The binder covers a surface made up of an N-terminal helix, a patch of β-strands and the surrounding loops on its target, a Streptomyces MmyB-like transcription regulator ligand binding domain-containing protein. All structures and outcomes described here come from computational prediction, and none has been measured in an experiment.

Target sequence: MHEVWRTVVEGVSDSMAYITDRHWNLVAHNADFEALFLPGGKPSNVMRWMLLDEQARTVTLTNWAEDWAPVVCPALREAAAQNPADPELIDLATDVRLDPVVGPIYKATGTTRALHPDGVVRPIHHAVRGPGWVVVSAANPLTQIDARVVFMQFHPGTTRPHLPFPLSTEDNHWVPPGRA

Starting sequence of the 93-residue minibinder: GEEEKKFRKFAKESAPIIKSLYKQLAEVLKKAKKEVTDDKKIIGNLLAQAITIYNFLEIYLVELGMPVPVLEFIAEKDENGKNSLSHRFYYPN

Modelled complex:
Amino acid sequence: MHEVWRTVVEGVSDSMAYITDRHWNLVAHNADFEALFLPGGKPSNVMRWMLLDEQARTVTLTNWAEDWAPVVCPALREAAAQNPADPELIDLATDVRLDPVVGPIYKATGTTRALHPDGVVRPIHHAVRGPGWVVVSAANPLTQIDARVVFMQFHPGTTRPHLPFPLSTEDNHWVPPGRA
Amino acid sequence: GEEEKKFRKFAKESAPIIKSLYKQLAEVLKKAKKEVTDDKKIIGNLLAQAITIYNFLEIYLVELGMPVPVLEFIAEKDENGKNSLSHRFYYPN
């Protein structure tokens, strides 16, 4: 089962793609994701990289304090709160909370309640492709593996892209909202 | 209030986007169902497209307090050893 998902992620060519376990340890990735990093810079844990790595915070993750840390910290805080007996999550959250740079941001953010669509488009400096933006999407294949699958679609340039899907006019298969 | 006005504006602007996302997701899932191939690139790229579209759809639906469908993928080898990707797309409640 895990080998099929590894194979699928490794085959992705139109996006950066990676898989982590429940602790954000890197499990698998494609070549495009690896190219994001300078040689020898590929992290073993993606959450630690995003929140604690100095090169990530100052070079790769553009406008980190405004566009990355406040969006990422709630995910870690929620995971730790939902799993108070998981020592690896608690250690990760503790390291983040005690860090003098990200700690104040972590303390100021709440748990994730809902993400605004604009928060999935973040500025990045790609080691090979230069400055740009990523559209970040993720899935939890809950019935198959205990992991996170993440895609980051790179868009070069300094202008923030619109959402990757054009607005359609009238021919969509709209499903009316059901309100409880 | 001012918060209610912001919500109604967001809902109005989001409706055509949500409609487009459902259409695009249906098209990608239909393509994935038809693919019987050993080519990892084809299956991987279709999966990436579907999850990206679904993730945006989920975000819009959550922000609007609307029911969120579940999308599950099952990736396995078929009886001929070829890679297959099946899915389930449903409302749990």

The binder's second helix supplies most of the starting contacts, with others from its first helix and first strand. Edits are always in the binder, and target residues are identified as such. Each variant is built from and compared with the parent sequence, meaning the best design up to that point.

The first variant combines K40P and Q49K and is predicted to be beneficial. In the second helix, K40 lies against target T7 and G11, whereas proline keeps only T7. Position 49 has no stable target contact with either side chain, and binder L47 trades target V8 for F151. Proline may help set the local backbone shape, but the effects of the two edits cannot be separated. Both enter the parent sequence.

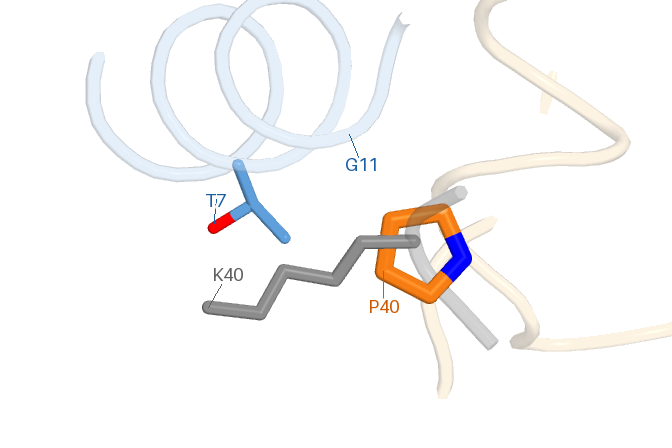
K40P beside target T7 and G11, with the old side chain in gray, the new one in orange and target residues in blue. Dashes in these pictures mark polar contacts in a single prediction; the description keeps to bonds found in a majority of the models.

V62S is predicted to be neutral. Neither valine nor serine at this second-helix position engages the target consistently, which may be why a small polar group can replace a hydrophobic one. The parent sequence keeps V62.

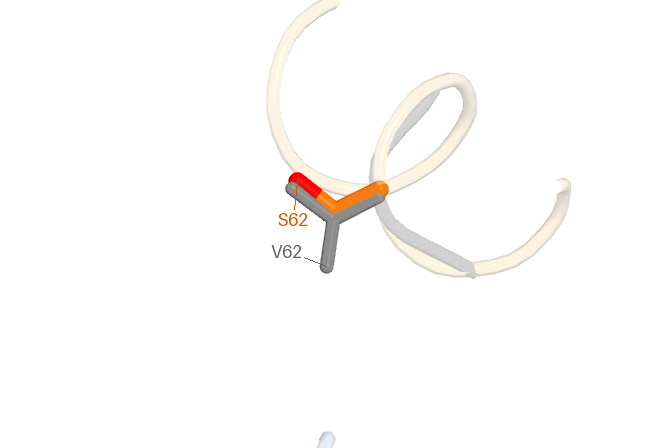
V62S, with the old binder overlaid on the new pose and no target residue near enough to be drawn.

With E63L, the design performs on a par with the parent sequence in silico. The glutamate, in the second helix, only grazes target L115 and H116. Leucine rests against target P117 in a shifted pose, and binder P40 reaches target G11. The added nonpolar contact brings no net advantage, and the edit is not retained.

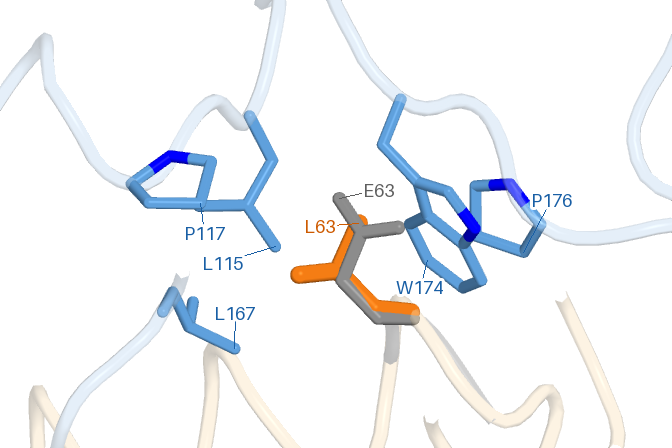
E63L with target L115, P117, L167, W174 and P176, the old binder overlaid on the new pose.

The pair K41L and F73W makes no appreciable predicted difference. In the second helix, K41 lies against target G11, while leucine merely brushes target G11 and S13. In the first strand, tryptophan meets target W5 as phenylalanine does, suggesting that either aromatic ring suits this partner. Neither edit is kept.

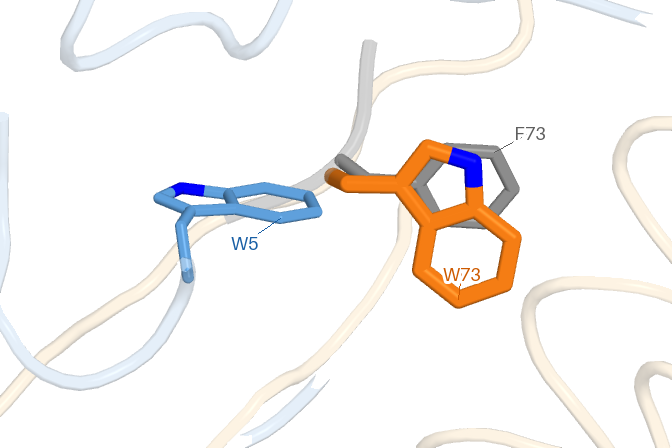
F73W next to target W5.

Combining L21V with F56D is predicted to be strongly deleterious. From the second helix, F56 reaches a hydrophobic patch formed by target P117, V120, V135, P164 and F165. Aspartate retains only a faint contact with target P164, and valine at first-helix position 21 loses a marginal one with target L167. The pose shifts, with binder Y60 leaving target P117 and binder I59 gaining target V120. Exchanging a large ring for a charge among nonpolar groups is the likely cause, although F56D is not tested alone. The parent sequence stands.

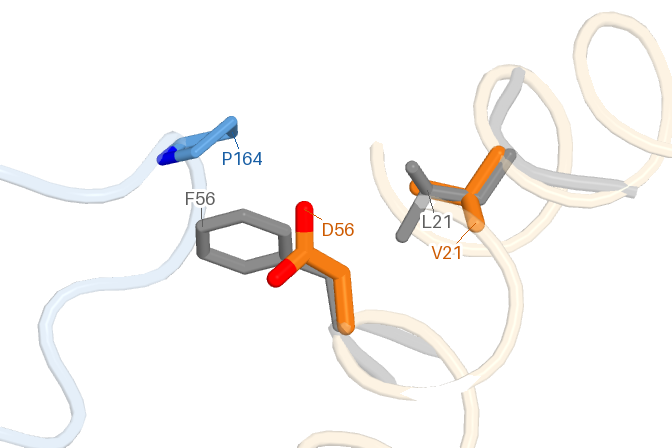
F56D and L21V with target P164, the old binder overlaid on the new pose.

The variant carrying I51S and N55Q outperforms the parent sequence in silico by a wide margin. Both positions lie in the second helix, facing the target's strands. I51 contacts target A138, A139 and F151, of which serine keeps only F151. Glutamine gives up the hydrogen bond from N55 to the backbone of target A138, but stays against target S137 and extends to V120.

Elsewhere, binder I59 also gains target V120, while binder F73 settles against target A139 and forms a backbone-to-backbone hydrogen bond with target N140. One interpretation is that a smaller residue at 51 leaves room for the binder's first strand to pair with the target, though the longer side chain at 55 may contribute too. Both edits are carried forward.

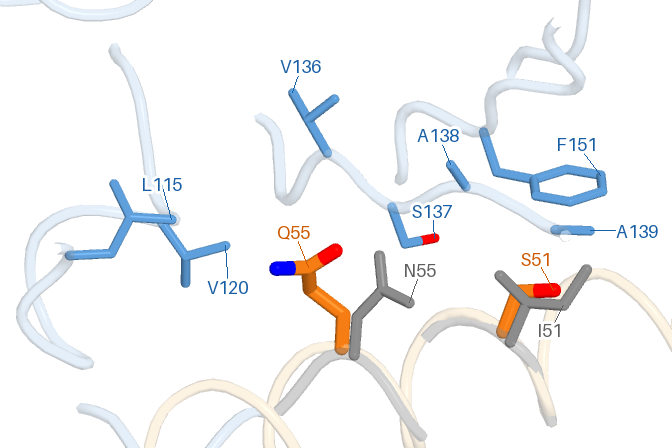
I51S and N55Q among target L115, V120, V136, S137, A138, A139 and F151.

K41R has a neutral predicted effect. The lysine now lies against target S13, whereas arginine contacts target G11, and binder I59 loses target L115. The two long, positively charged side chains appear interchangeable here, and K41 stays.

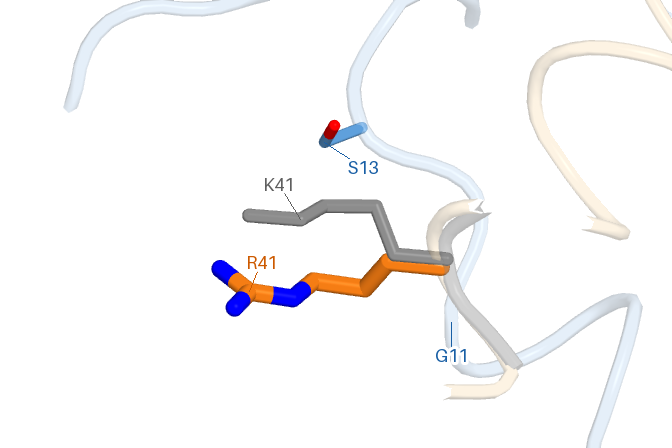
K41R near target G11 and S13.

A48M matches the parent sequence in silico. Alanine at this second-helix position touches target F151, and methionine adds target D14 and S15, while binder I59 loses target L115. The flexible side chain seems to find room along the polar loop, where extra hydrophobic surface may be worth little. Alanine is retained.

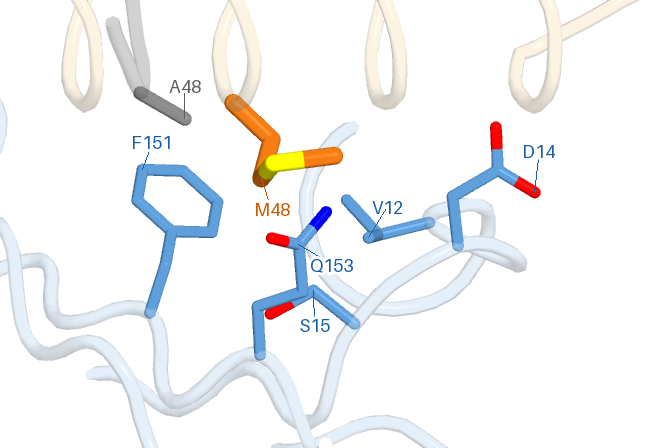
A48M with target V12, D14, S15, F151 and Q153.

Together, K49V and S51F underperform severely in silico. Position 49 still has no stable partner on the target. Phenylalanine at 51 adds target A139 to the F151 contact made by serine, but binder F73 loses both target A139 and its backbone hydrogen bond to target N140. Binder L47 also leaves target F151. A new hydrogen bond from binder Q55 to the backbone of target V136 does not appear to compensate. Although the edits are not separated, the pattern suggests that bulk at 51 crowds neighbouring binder residues off the target. Both are discarded.

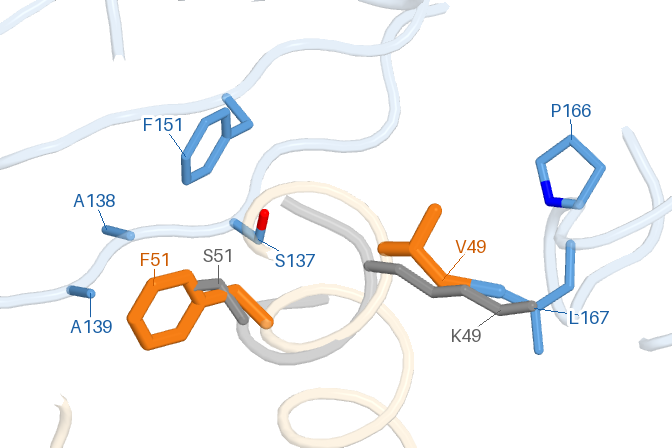
S51F and K49V with target S137, A138, A139, F151, P166 and L167.

For N45D with I74L, the prediction is neutral. Aspartate preserves the hydrogen bonds that N45 makes from the second helix to target S13 and to the backbone of target S13 and D14, but it brings a negative charge close to that of D14. In the first strand, leucine contacts target L142 as isoleucine does. Binder K41 gains a hydrogen bond to target S13, and binder F56 and R88 reach target L167 and L142, respectively. These additions may offset any repulsion. The parent sequence is unchanged.

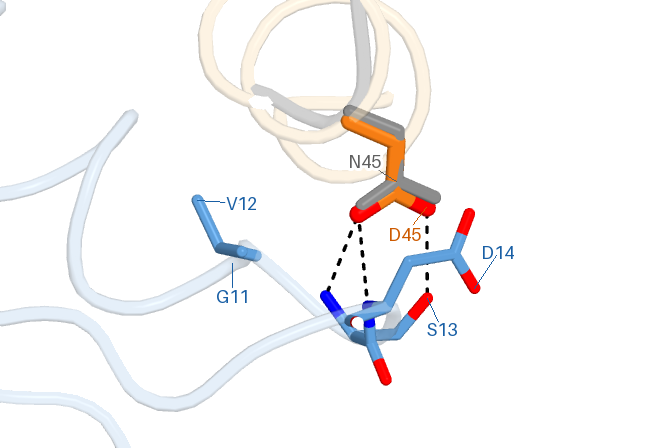
N45D beside target G11, V12, S13 and D14.

L47F is predicted to be deleterious. Leucine in the second helix bridges the target's helix and strands by touching W5, A139 and F151, while phenylalanine keeps only W5. Binder S51 gains hydrogen bonds to target S137 and the A138 backbone, evidently without making up the difference. Since both side chains are hydrophobic, the likely problem is that a flat, larger ring fits this junction less well than a branched chain. L47 remains.

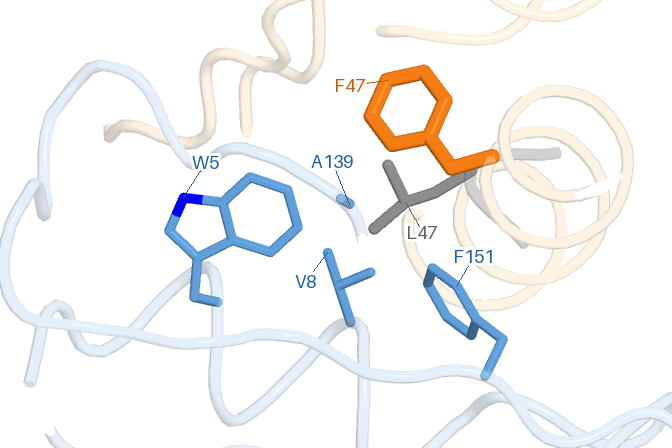
L47F with target W5, V8, A139 and F151.

A variant with I59H and V70L neither outperforms nor underperforms in silico. I59, in the second helix, lies against target L115, P117 and V120, and histidine exchanges these for target G119. First-strand position 70 only skims target N140 with either residue, and binder R88 gains target L142. The nonpolar contacts of I59 thus seem dispensable in this setting. Neither edit is adopted.

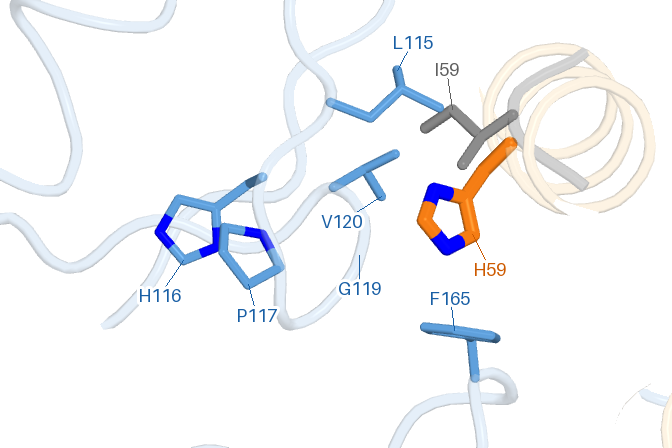
I59H among target L115, H116, P117, G119, V120 and F165.

I43Y plus F73V has a large deleterious effect in the prediction. Tyrosine preserves the contact of second-helix I43 with target V8. Valine at 73 still touches target W5, but loses target A139 and the backbone hydrogen bonds to target N140 and L142. Meanwhile, binder K41 moves from target S13 to G11, and binder V62 gains target L115. A large ring at 73 plausibly holds the strand where its backbone can pair with the target, although a cost from the tyrosine cannot be excluded. The variant is set aside.

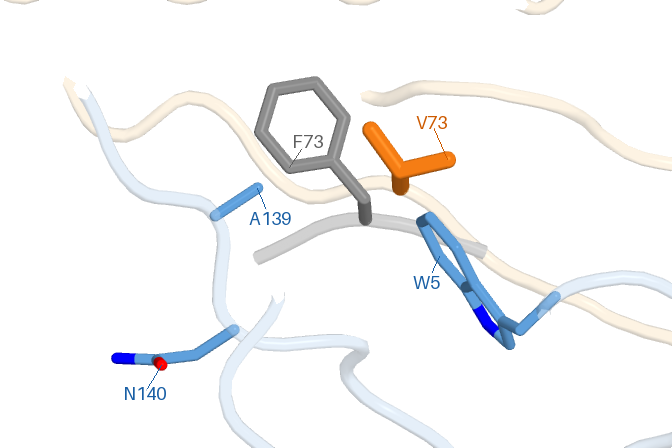
F73V with target W5, A139 and N140.

F10K and S51T are jointly predicted to be neutral. In the first helix, lysine loses the contact between F10 and target P117. Threonine at 51 touches target S137, A138 and A139 as well as F151, and the backbone pairing of binder F73 persists. This suggests that position 51 can accommodate an extra methyl group without crowding the strand. The parent sequence keeps F10 and S51.

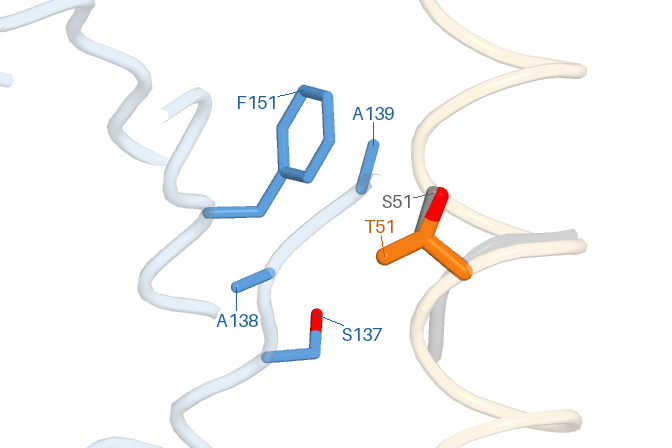
S51T facing target S137, A138, A139 and F151.

N83L outperforms the parent sequence in silico. Asparagine in the second strand makes only glancing contact with target V4. Leucine sits against target T7, and binder P40 gains target G11. A nonpolar side chain may cover the methyl-bearing threonine on the target's helix better than an amide can. This edit, which accounts for the gain on its own, joins the parent sequence.

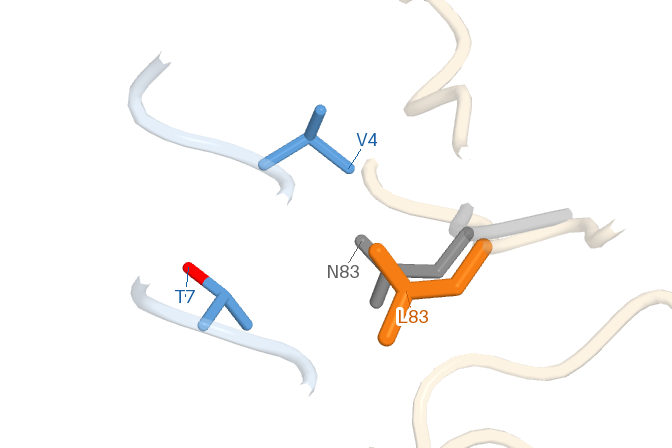
N83L beside target V4 and T7.

E76K leaves performance in silico essentially unchanged. Both glutamate and lysine at this first-strand position lie at the fringe of target V4. Tolerance of a charge reversal suggests that the site has little electrostatic role at the interface. E76 is kept.

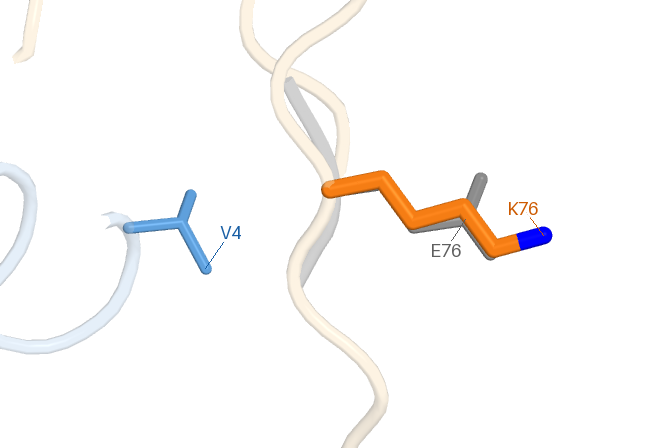
E76K near target V4.

The combination of S20K and I59D is predicted to be neutral. First-helix position 20 has no lasting target contact before or after. Aspartate at 59 touches target L115 in place of H116, P117 and V120, while binder L21 and F56 gain target P164 and V121, respectively. As with histidine, a polar residue is tolerated at 59, perhaps because nearby contacts readjust. The edits are not carried forward.

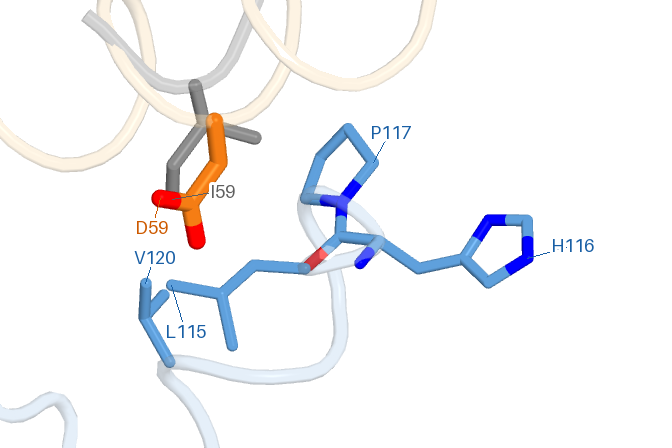
I59D with target L115, H116, P117 and V120.

The best design overall carries K40P, Q49K, I51S, N55Q and N83L. It far outperforms the starting design in silico, and its interface is predicted with confidence.

Final sequence: GEEEKKFRKFAKESAPIIKSLYKQLAEVLKKAKKEVTDDPKIIGNLLAKASTIYQFLEIYLVELGMPVPVLEFIAEKDENGKLSLSHRFYYPN

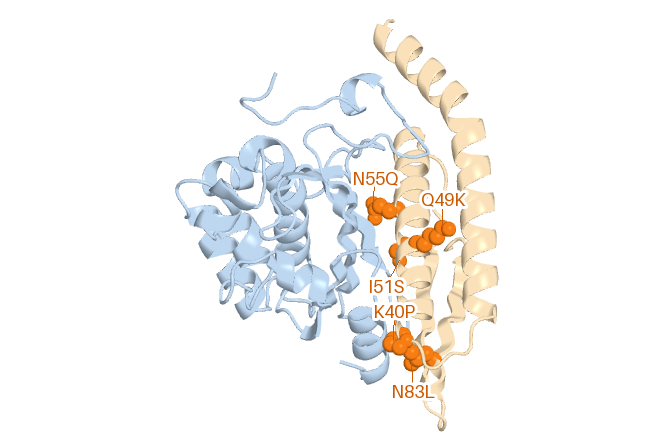
The final complex, with the target in pale blue, the binder in pale orange and side chains that differ from the start as orange spheres.

Against this target, the predictions favor a helix with well-fitted hydrophobic side chains next to a strand that pairs with the target backbone at N140 and L142. The interface appears to rest on leucine at binder position 47, between target W5, A139 and F151, phenylalanine at 56, against target V120 and V135, and an aromatic ring at 73, beside target W5 and A139. The evidence for 56 and 73 comes from paired edits. A small residue at 51, serine or threonine, is favored in the company of glutamine at 55. Leucine is preferred to asparagine at 83, by target T7, and P40 and K49 are favored as a pair. At 45, either asparagine or aspartate maintains the hydrogen bonds to the target's S13–D14 loop.

Binder positions 41, 48, 59, 62, 63 and 76 accept the substitutions tried, and extra contacts alone do not ensure a predicted gain. The changes to avoid, on this computed evidence, are a bulky ring at 47 or 51, a short charged residue at 56, and a small side chain at 73 that lets the backbone pairing lapse.